Student: How does the starting antibody Fv sit on its target, thioredoxin from Helicobacter pylori?

Target: MSHYIELTEENFESTIKKGVALVDFWAPWCGPCKMLSPVIDELASEYEGKAKICKVNTDEQEELSAKFGIRSIPTLLFTKDGEVVHQLVGVQTKVALKEQLNKLLG

Starting design: VH: QVQLVQSGAEVKKPGASVKVSCKASGYTFKYSFIEWVRQAPRQGLEWMGEIIATDDITRLNQKFKDRVTMTRDTSTSTVYMELSSLRSEDTAVYYCARSGIRLLMDYWGQGTLVTVSS VL: DIVMTQTPLSLSVTPGQPASISCRSSQSLENPNVFSARYWYLHKPGQPPQLLIYEDSYRASGVPDRFSGSGSGTDFTLKISRVEAEDVGVYYCMQASYLPYTFGGGTKVEIK

The predicted pose of the binder on its target:
Amino acid sequence: MSHYIELTEENFESTIKKGVALVDFWAPWCGPCKMLSPVIDELASEYEGKAKICKVNTDEQEELSAKFGIRSIPTLLFTKDGEVVHQLVGVQTKVALKEQLNKLLG
Amino acid sequence: QVQLVQSGAEVKKPGASVKVSCKASGYTFKYSFIEWVRQAPRQGLEWMGEIIATDDITRLNQKFKDRVTMTRDTSTSTVYMELSSLRSEDTAVYYCARSGIRLLMDYWGQGTLVTVSS
Amino acid sequence: DIVMTQTPLSLSVTPGQPASISCRSSQSLENPNVFSARYWYLHKPGQPPQLLIYEDSYRASGVPDRFSGSGSGTDFTLKISRVEAEDVGVYYCMQASYLPYTFGGGTKVEIK
Repeated sequence: MSHYIELTEENFESTIKKGVALVDFWAPWCGPCKMLSPVIDELASEYEGKAKICKVNTDEQEELSAKFGIRSIPTLLFTKDGEVVHQLVGVQTKVALKEQLNKLLG
Repeated sequence: QVQLVQSGAEVKKPGASVKVSCKASGYTFKYSFIEWVRQAPRQGLEWMGEIIATDDITRLNQKFKDRVTMTRDTSTSTVYMELSSLRSEDTAVYYCARSGIRLLMDYWGQGTLVTVSS
Repeated sequence: DIVMTQTPLSLSVTPGQPASISCRSSQSLENPNVFSARYWYLHKPGQPPQLLIYEDSYRASGVPDRFSGSGSGTDFTLKISRVEAEDVGVYYCMQASYLPYTFGGGTKVEIK
């Protein structure tokens, strides 16, 4: 059972409106995205109630992806109160992602 | 129908700047990128960079990064490309083009001739 | 920058006959992080350029099925099964696997 939130054009704004979120833009054909997926699952469990750990399937959400300027995947956006405050491109370590999340959480 | 309409031709002297506009219509502007591509006489197409429609975030060809500025005005669905410190080799037709994440440059503006001469 | 070598530089084709345009990149265009790598454009006189082919083989909207694309690695090809009068213009390949995006030098297609 995954604790991450699947984002679409419909629920994106309301989901990230308040608090801290990490949004993973990915696709099923993307090998590097598959390498990152277990890390995202772990973070979703560990940050439940603290930060929203989210994924956007770029194959299904092409317009949402273009709105955020996604040109390569995986791309990870960090938001605070609905605003993008940091971006990482490519596969990232769990440690690097936790450091950024904890910085935003204060 | 998707349209990109560019500003008119310009004649400039070396050392000046030029600012070309590209007004988009017929689609949802905020879900797109705008590319800038130029073609000098007797030369091929050269990608200059892109701007996303919702922010001033750009990806630039490093060849131009110190001389090109791209901006947008969301209220008029218009992007601008400004090229500074013009030289004679900047004489070219400048195109804007729309992109999504897969369909790159699927619709192009009509082109803007910029002539740089003494 | 990735150099795109396009051959031939020009074609003069009898109407109804096939045409083939090749593009070779200076390095492999296989990139698992990008959505689409290989593109073909047509620039007709007096018109803006138009997208013909994306992702090596998919036709853009409204492009007739006499146009087909194929290729992988460093080599890709545009084929026109039966050239018609409206197909005249300059054809460009482009790669989007790595920045900057780069175009081939163009192939002028004419009717003889």

Tutor: All structures and outcomes here are predictions, with no binding measurements behind them. HC and LC mark the binder's heavy and light chains, each numbered sequentially.

The interface centers on target Arg71, which forms salt bridges with HC Glu35 and Glu50 and a hydrogen bond with the HC Gly100 backbone. HC Tyr31 and Ile101 lie against the target helix spanning Glu62 to Phe68, while LC Phe35 covers a largely hydrophobic target patch including Trp29, Thr58, Ile70 and Ile73.

Student: What does HC arginine 59 to tryptophan do?

Tutor: Computed binding goes down sharply. HC Arg59 rests against target Arg71 despite their like charges, whereas tryptophan finds no lasting contact. LC Tyr101 gains a hydrogen bond to that target arginine, but apparently this cannot replace the lost packing.

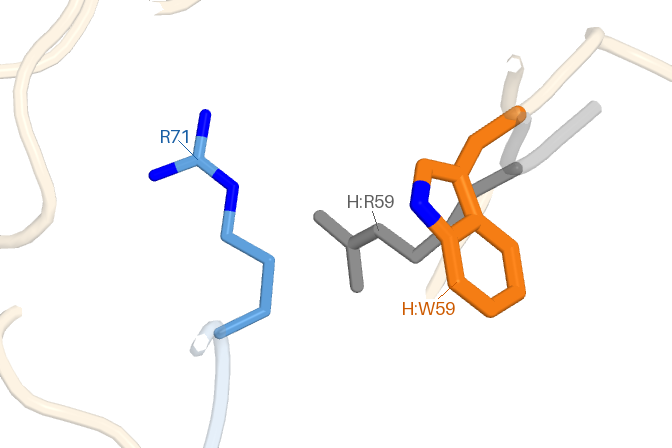
HC arginine 59 to tryptophan near target Arg71, with the old side chain gray, the new one orange and target residues blue. The close-ups each come from a single predicted structure, whose polar contacts are dashed; a bond that most other predictions lack is treated as absent in the text.

Student: And LC asparagine 33 to leucine?

Tutor: The modelled interaction hardly changes, so asparagine stays. Leucine gives up a side-chain hydrogen bond to target Ile73 but keeps the bond between their backbones, and new packing against target Pro32 may compensate.

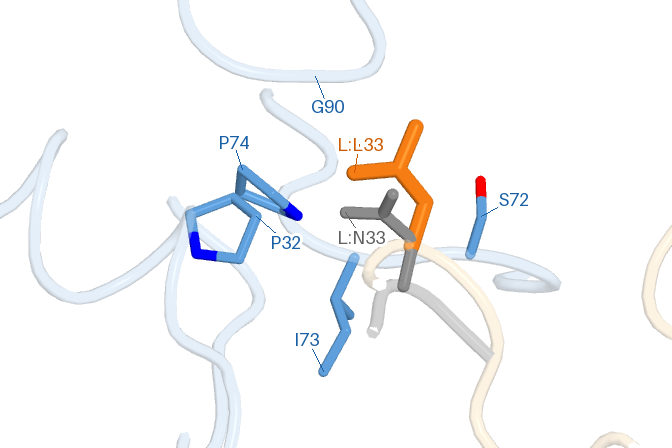
LC asparagine 33 to leucine, with target Pro32, Ser72 and Ile73.

Student: Next door, what about LC valine 34 to leucine?

Tutor: That design is predicted to bind far worse. Valine only grazes target Trp29 and Arg71, and with leucine the binder cannot be placed reliably. There may be little room for a longer side chain, but the contacts don't explain the drop.

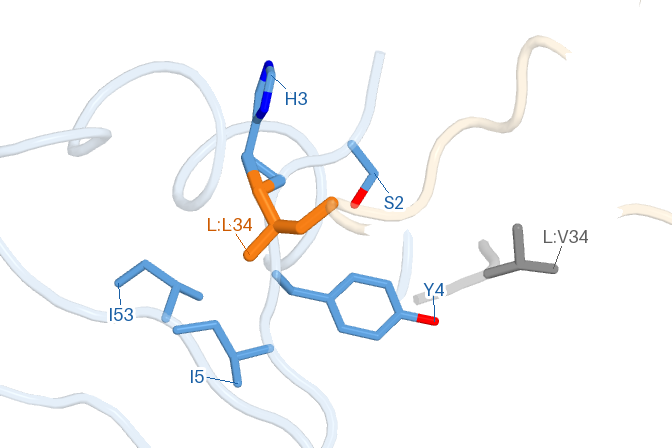
LC valine 34 to leucine, with the old binder overlaid on the new pose and target His3, Tyr4 and Ile53 drawn.

Student: Suppose we combine HC glutamate 50 to tyrosine, glycine 100 to aspartate and arginine 102 to tyrosine.

Tutor: The combination is predicted to destabilize the complex. HC Tyr50 lies against target Arg71 without the old salt bridge. HC Tyr102 touches and hydrogen-bonds to target Glu62, replacing salt bridges to target Asp59 and Glu62, and HC Asp100 brings a negative charge near that same glutamate. Poorer charge matching is a plausible cause, though no single substitution can be blamed.

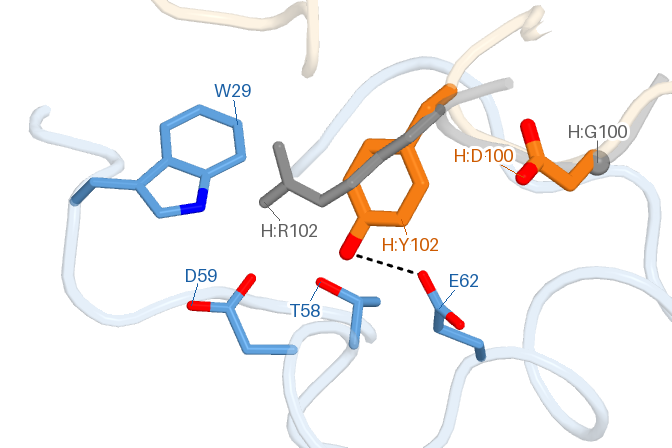
HC arginine 102 to tyrosine and glycine 100 to aspartate, with target Asp59 and Glu62.

Student: How does HC tyrosine 31 to serine fare?

Tutor: Computed binding goes up, and this becomes the working design. Tyrosine touches target Glu63 and Lys67, while serine reaches only Glu63. A lost contact doesn't explain a gain, but perhaps the small side chain fits more easily beside the helix.

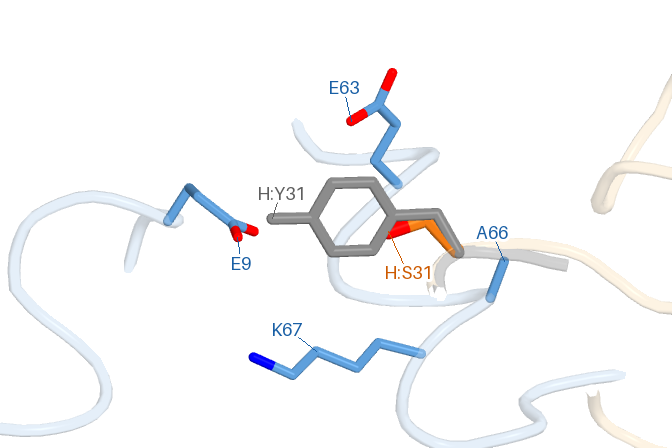
HC tyrosine 31 to serine, with target Glu63, Ala66 and Lys67.

Student: From there, what about HC isoleucine 101 to glutamate?

Tutor: The modelled interaction gets much weaker. Isoleucine lies against target Glu62, Ser65 and Ala66, and with glutamate no dependable arrangement emerges. Putting an acid beside target Glu62 probably adds repulsion while removing nonpolar packing.

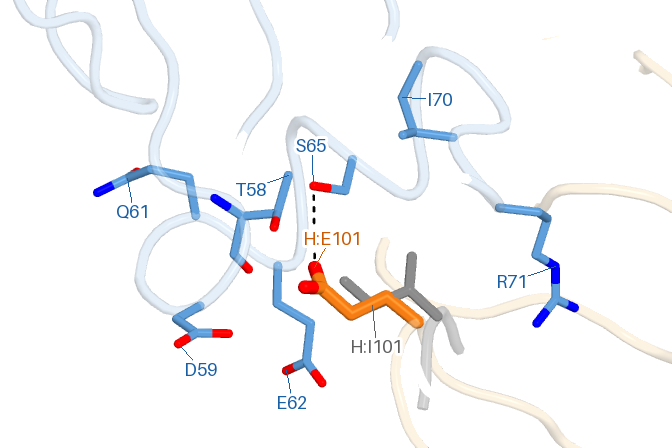
HC isoleucine 101 to glutamate, with target Asp59, Glu62 and Ser65.

Student: What happens with HC aspartate 55 to serine, LC phenylalanine 35 to proline and LC alanine 37 to lysine together?

Tutor: This design is predicted to bind better, and all three enter the working design. The binder shifts on the target. LC Pro35 meets target Trp29, Cys30 and Pro32, leaving much of the phenylalanine's old patch to HC Ile101. LC Lys37 reaches target Ser72 and hydrogen-bonds to the Arg71 backbone, where alanine had no steady contact.

HC position 55 has no lasting contact before or after, and HC Thr54 loses its hydrogen bond to the target Lys67 backbone. The new fit may be what helps, but the credit belongs to the set.

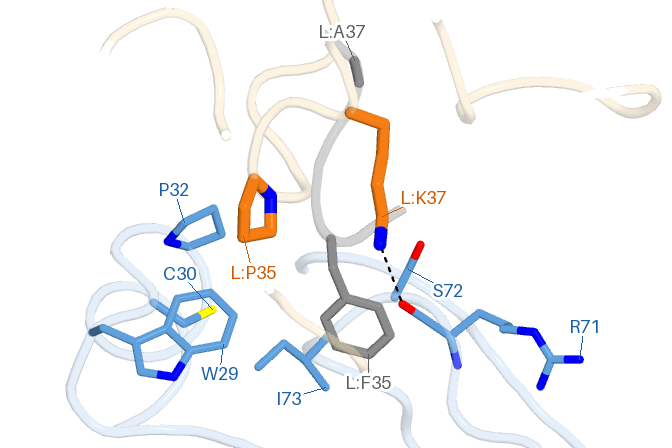
LC phenylalanine 35 to proline and alanine 37 to lysine, with the old binder overlaid on the new pose beside target Trp29, Pro32, Arg71 and Ser72.

Student: In this shifted pose, what does HC isoleucine 101 to glutamate do?

Tutor: Computed binding again goes down steeply. Isoleucine now nestles among target Trp29, Thr58, Ile70 and Ile73, and the glutamate design has no trustworthy placement. Burying a charge there is likely costly, and both poses seem to rely on nonpolar packing at this position.

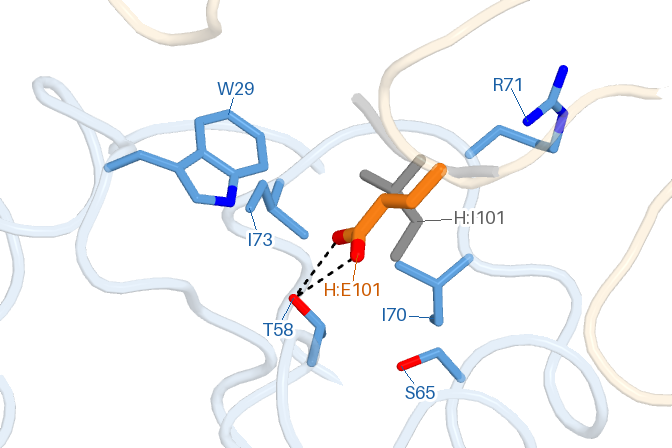
HC isoleucine 101 to glutamate, with target Trp29, Thr58, Ile70 and Ile73.

Student: And HC lysine 30 to histidine?

Tutor: It is predicted to bind about as well, and lysine stays. Either side chain leans on target Glu63, which may be why the swap matters little.

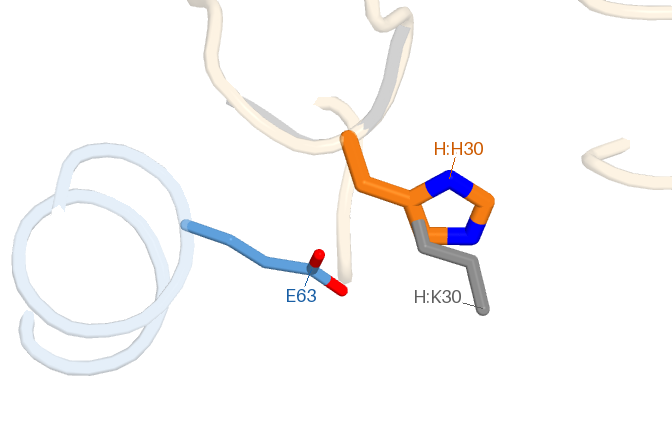
HC lysine 30 to histidine, with target Glu63.

Student: What about HC phenylalanine 33 to tryptophan?

Tutor: Computed binding holds roughly level, so the working design keeps phenylalanine. Both rings cover target Gly69 and Arg71. Tryptophan lets go of target Ala66, but HC Ile52 picks it up, and HC Lys30 gains a salt bridge to target Glu63. Either aromatic seems to serve.

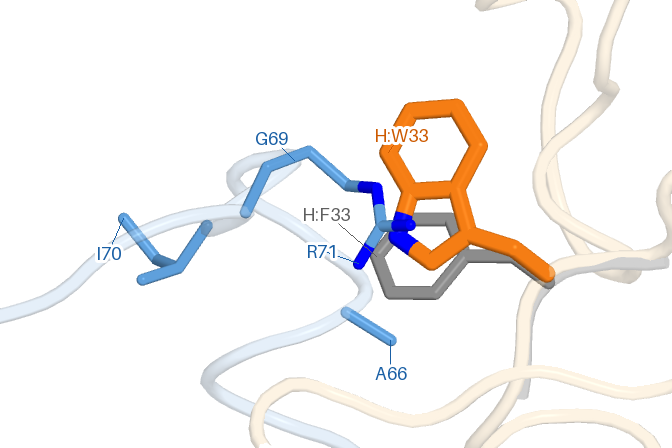
HC phenylalanine 33 to tryptophan, with target Ala66, Gly69 and Arg71.

Student: How does LC glutamate 55 to methionine turn out?

Tutor: The modelled interaction gets weaker. Methionine settles against target Trp29, which glutamate only brushes, but LC Pro35 loses its own contact with that ring. HC Ile101 also loses target Ile73, and HC Phe33 loses target Gly69. Despite gains elsewhere, the new contact seems to displace more useful ones.

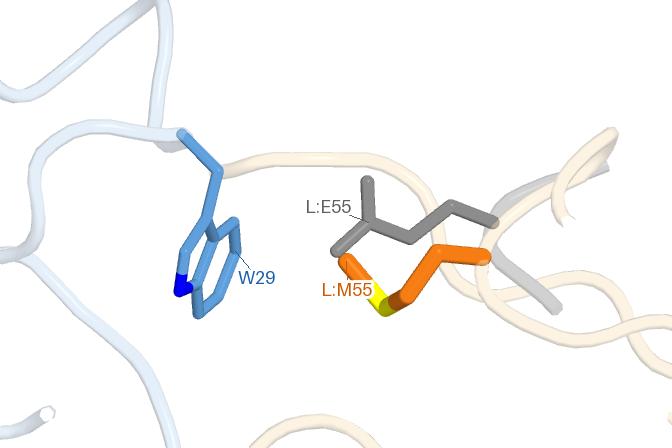
LC glutamate 55 to methionine, with target Trp29.

Student: And HC threonine 54 to alanine?

Tutor: It is predicted to stabilize the complex slightly, and is carried forward. Threonine skims target Glu63, Ala66 and Lys67, and alanine skims only Lys67. HC Glu50 and Ile52 gain packing against target Arg71, so a smaller residue may let the loop settle.

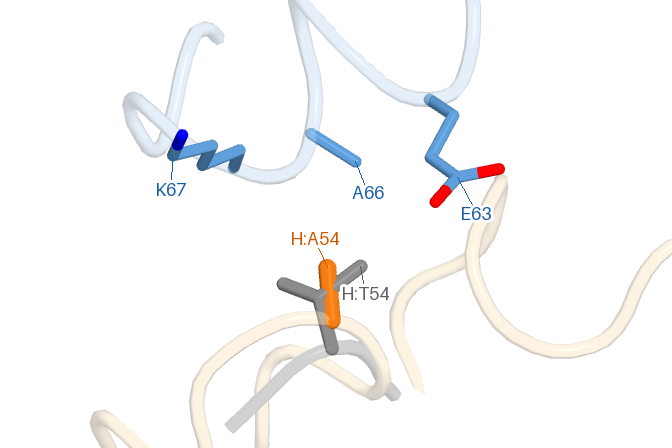
HC threonine 54 to alanine, with target Glu63, Ala66 and Lys67.

Student: What does HC glutamate 50 to aspartate do?

Tutor: Computed binding is essentially unchanged, and glutamate remains. The shorter acid keeps the salt bridge to target Arg71, although packing there thins and LC Lys37 loses its target contacts. Charge appears to matter more than length here.

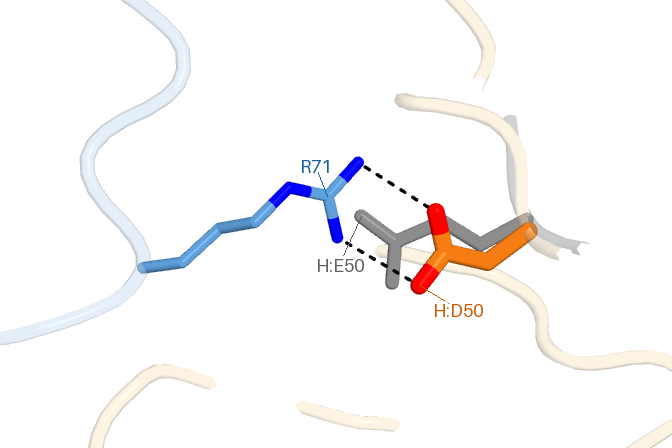
HC glutamate 50 to aspartate, with target Arg71.

Student: What about HC lysine 30 to leucine?

Tutor: The modelled interaction stays much the same, so leucine is not adopted. Like lysine and histidine, it touches target Glu63, suggesting that positive charge is optional. HC Ile52 and Ala54 gain contact with target Ala66 while LC Lys37 disengages, and these changes may cancel.

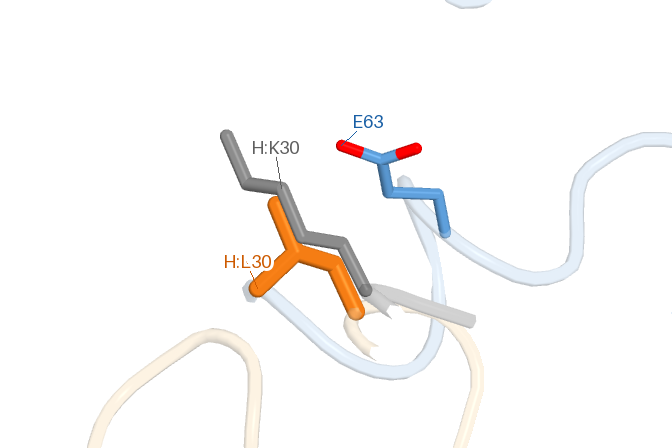
HC lysine 30 to leucine, with target Glu63.

Student: And HC isoleucine 52 to serine?

Tutor: Computed binding goes up a little, and serine joins the working design. It trades packing against target Arg71 for a hydrogen bond to the target Ala66 backbone. HC Phe33 and Ala54 also gain contact with that alanine, and HC Glu35 regains its salt bridge to target Arg71. A small polar residue may let the loop sit closer to the helix.

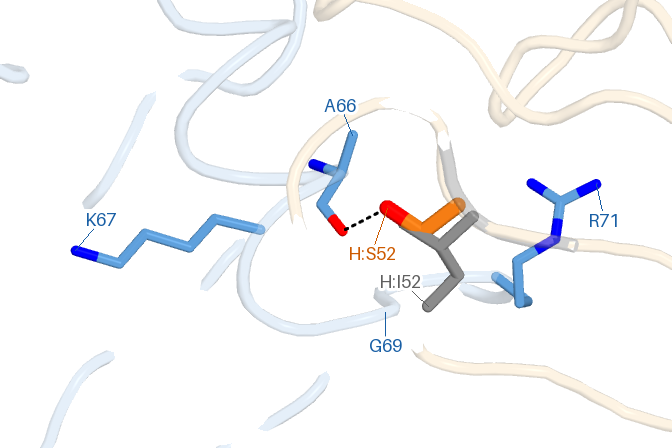
HC isoleucine 52 to serine, with target Ala66, Lys67 and Arg71.

Student: Which design ranks highest overall?

Tutor: That one, which is predicted to bind far better than the start. It carries HC Ser31, Ser52, Ala54 and Ser55, with LC Pro35 and Lys37.

Its sequence is: VH: QVQLVQSGAEVKKPGASVKVSCKASGYTFKSSFIEWVRQAPRQGLEWMGEISAASDITRLNQKFKDRVTMTRDTSTSTVYMELSSLRSEDTAVYYCARSGIRLLMDYWGQGTLVTVSS VL: DIVMTQTPLSLSVTPGQPASISCRSSQSLENPNVPSKRYWYLHKPGQPPQLLIYEDSYRASGVPDRFSGSGSGTDFTLKISRVEAEDVGVYYCMQASYLPYTFGGGTKVEIK

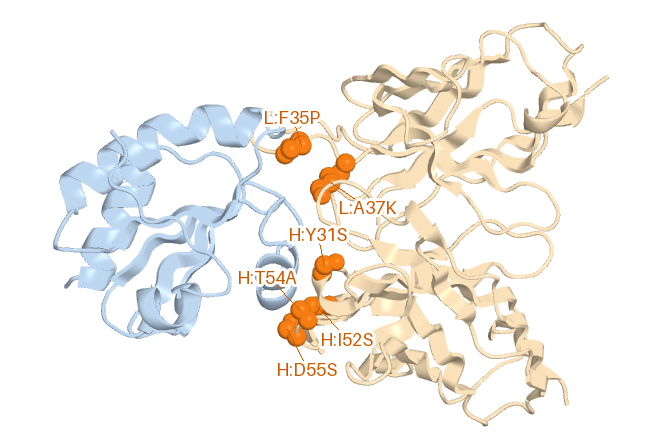
The whole final complex, with the target pale blue, the binder pale orange and side chains that differ from the start as orange spheres.

Student: So what does this target want from a binder?

Tutor: The predictions favor surrounding target Arg71 with acids at HC 35 and 50, an aromatic ring at HC 33, arginine at HC 59 and the backbone of HC Gly100. They favor hydrophobic HC Ile101 on the patch around target Trp29, and small residues at HC 31, 52 and 54 along the helix, the latter two by slight margins. LC Pro35, LC Lys37 and HC Ser55 are favored as a group, while HC 30 tolerates varied side chains.

They disfavor glutamate at HC 101, tryptophan at HC 59 and leucine at LC 34 most strongly. Methionine at LC 55 also counts against a design, as does the combination that removes salt bridges and places an acid beside target Glu62.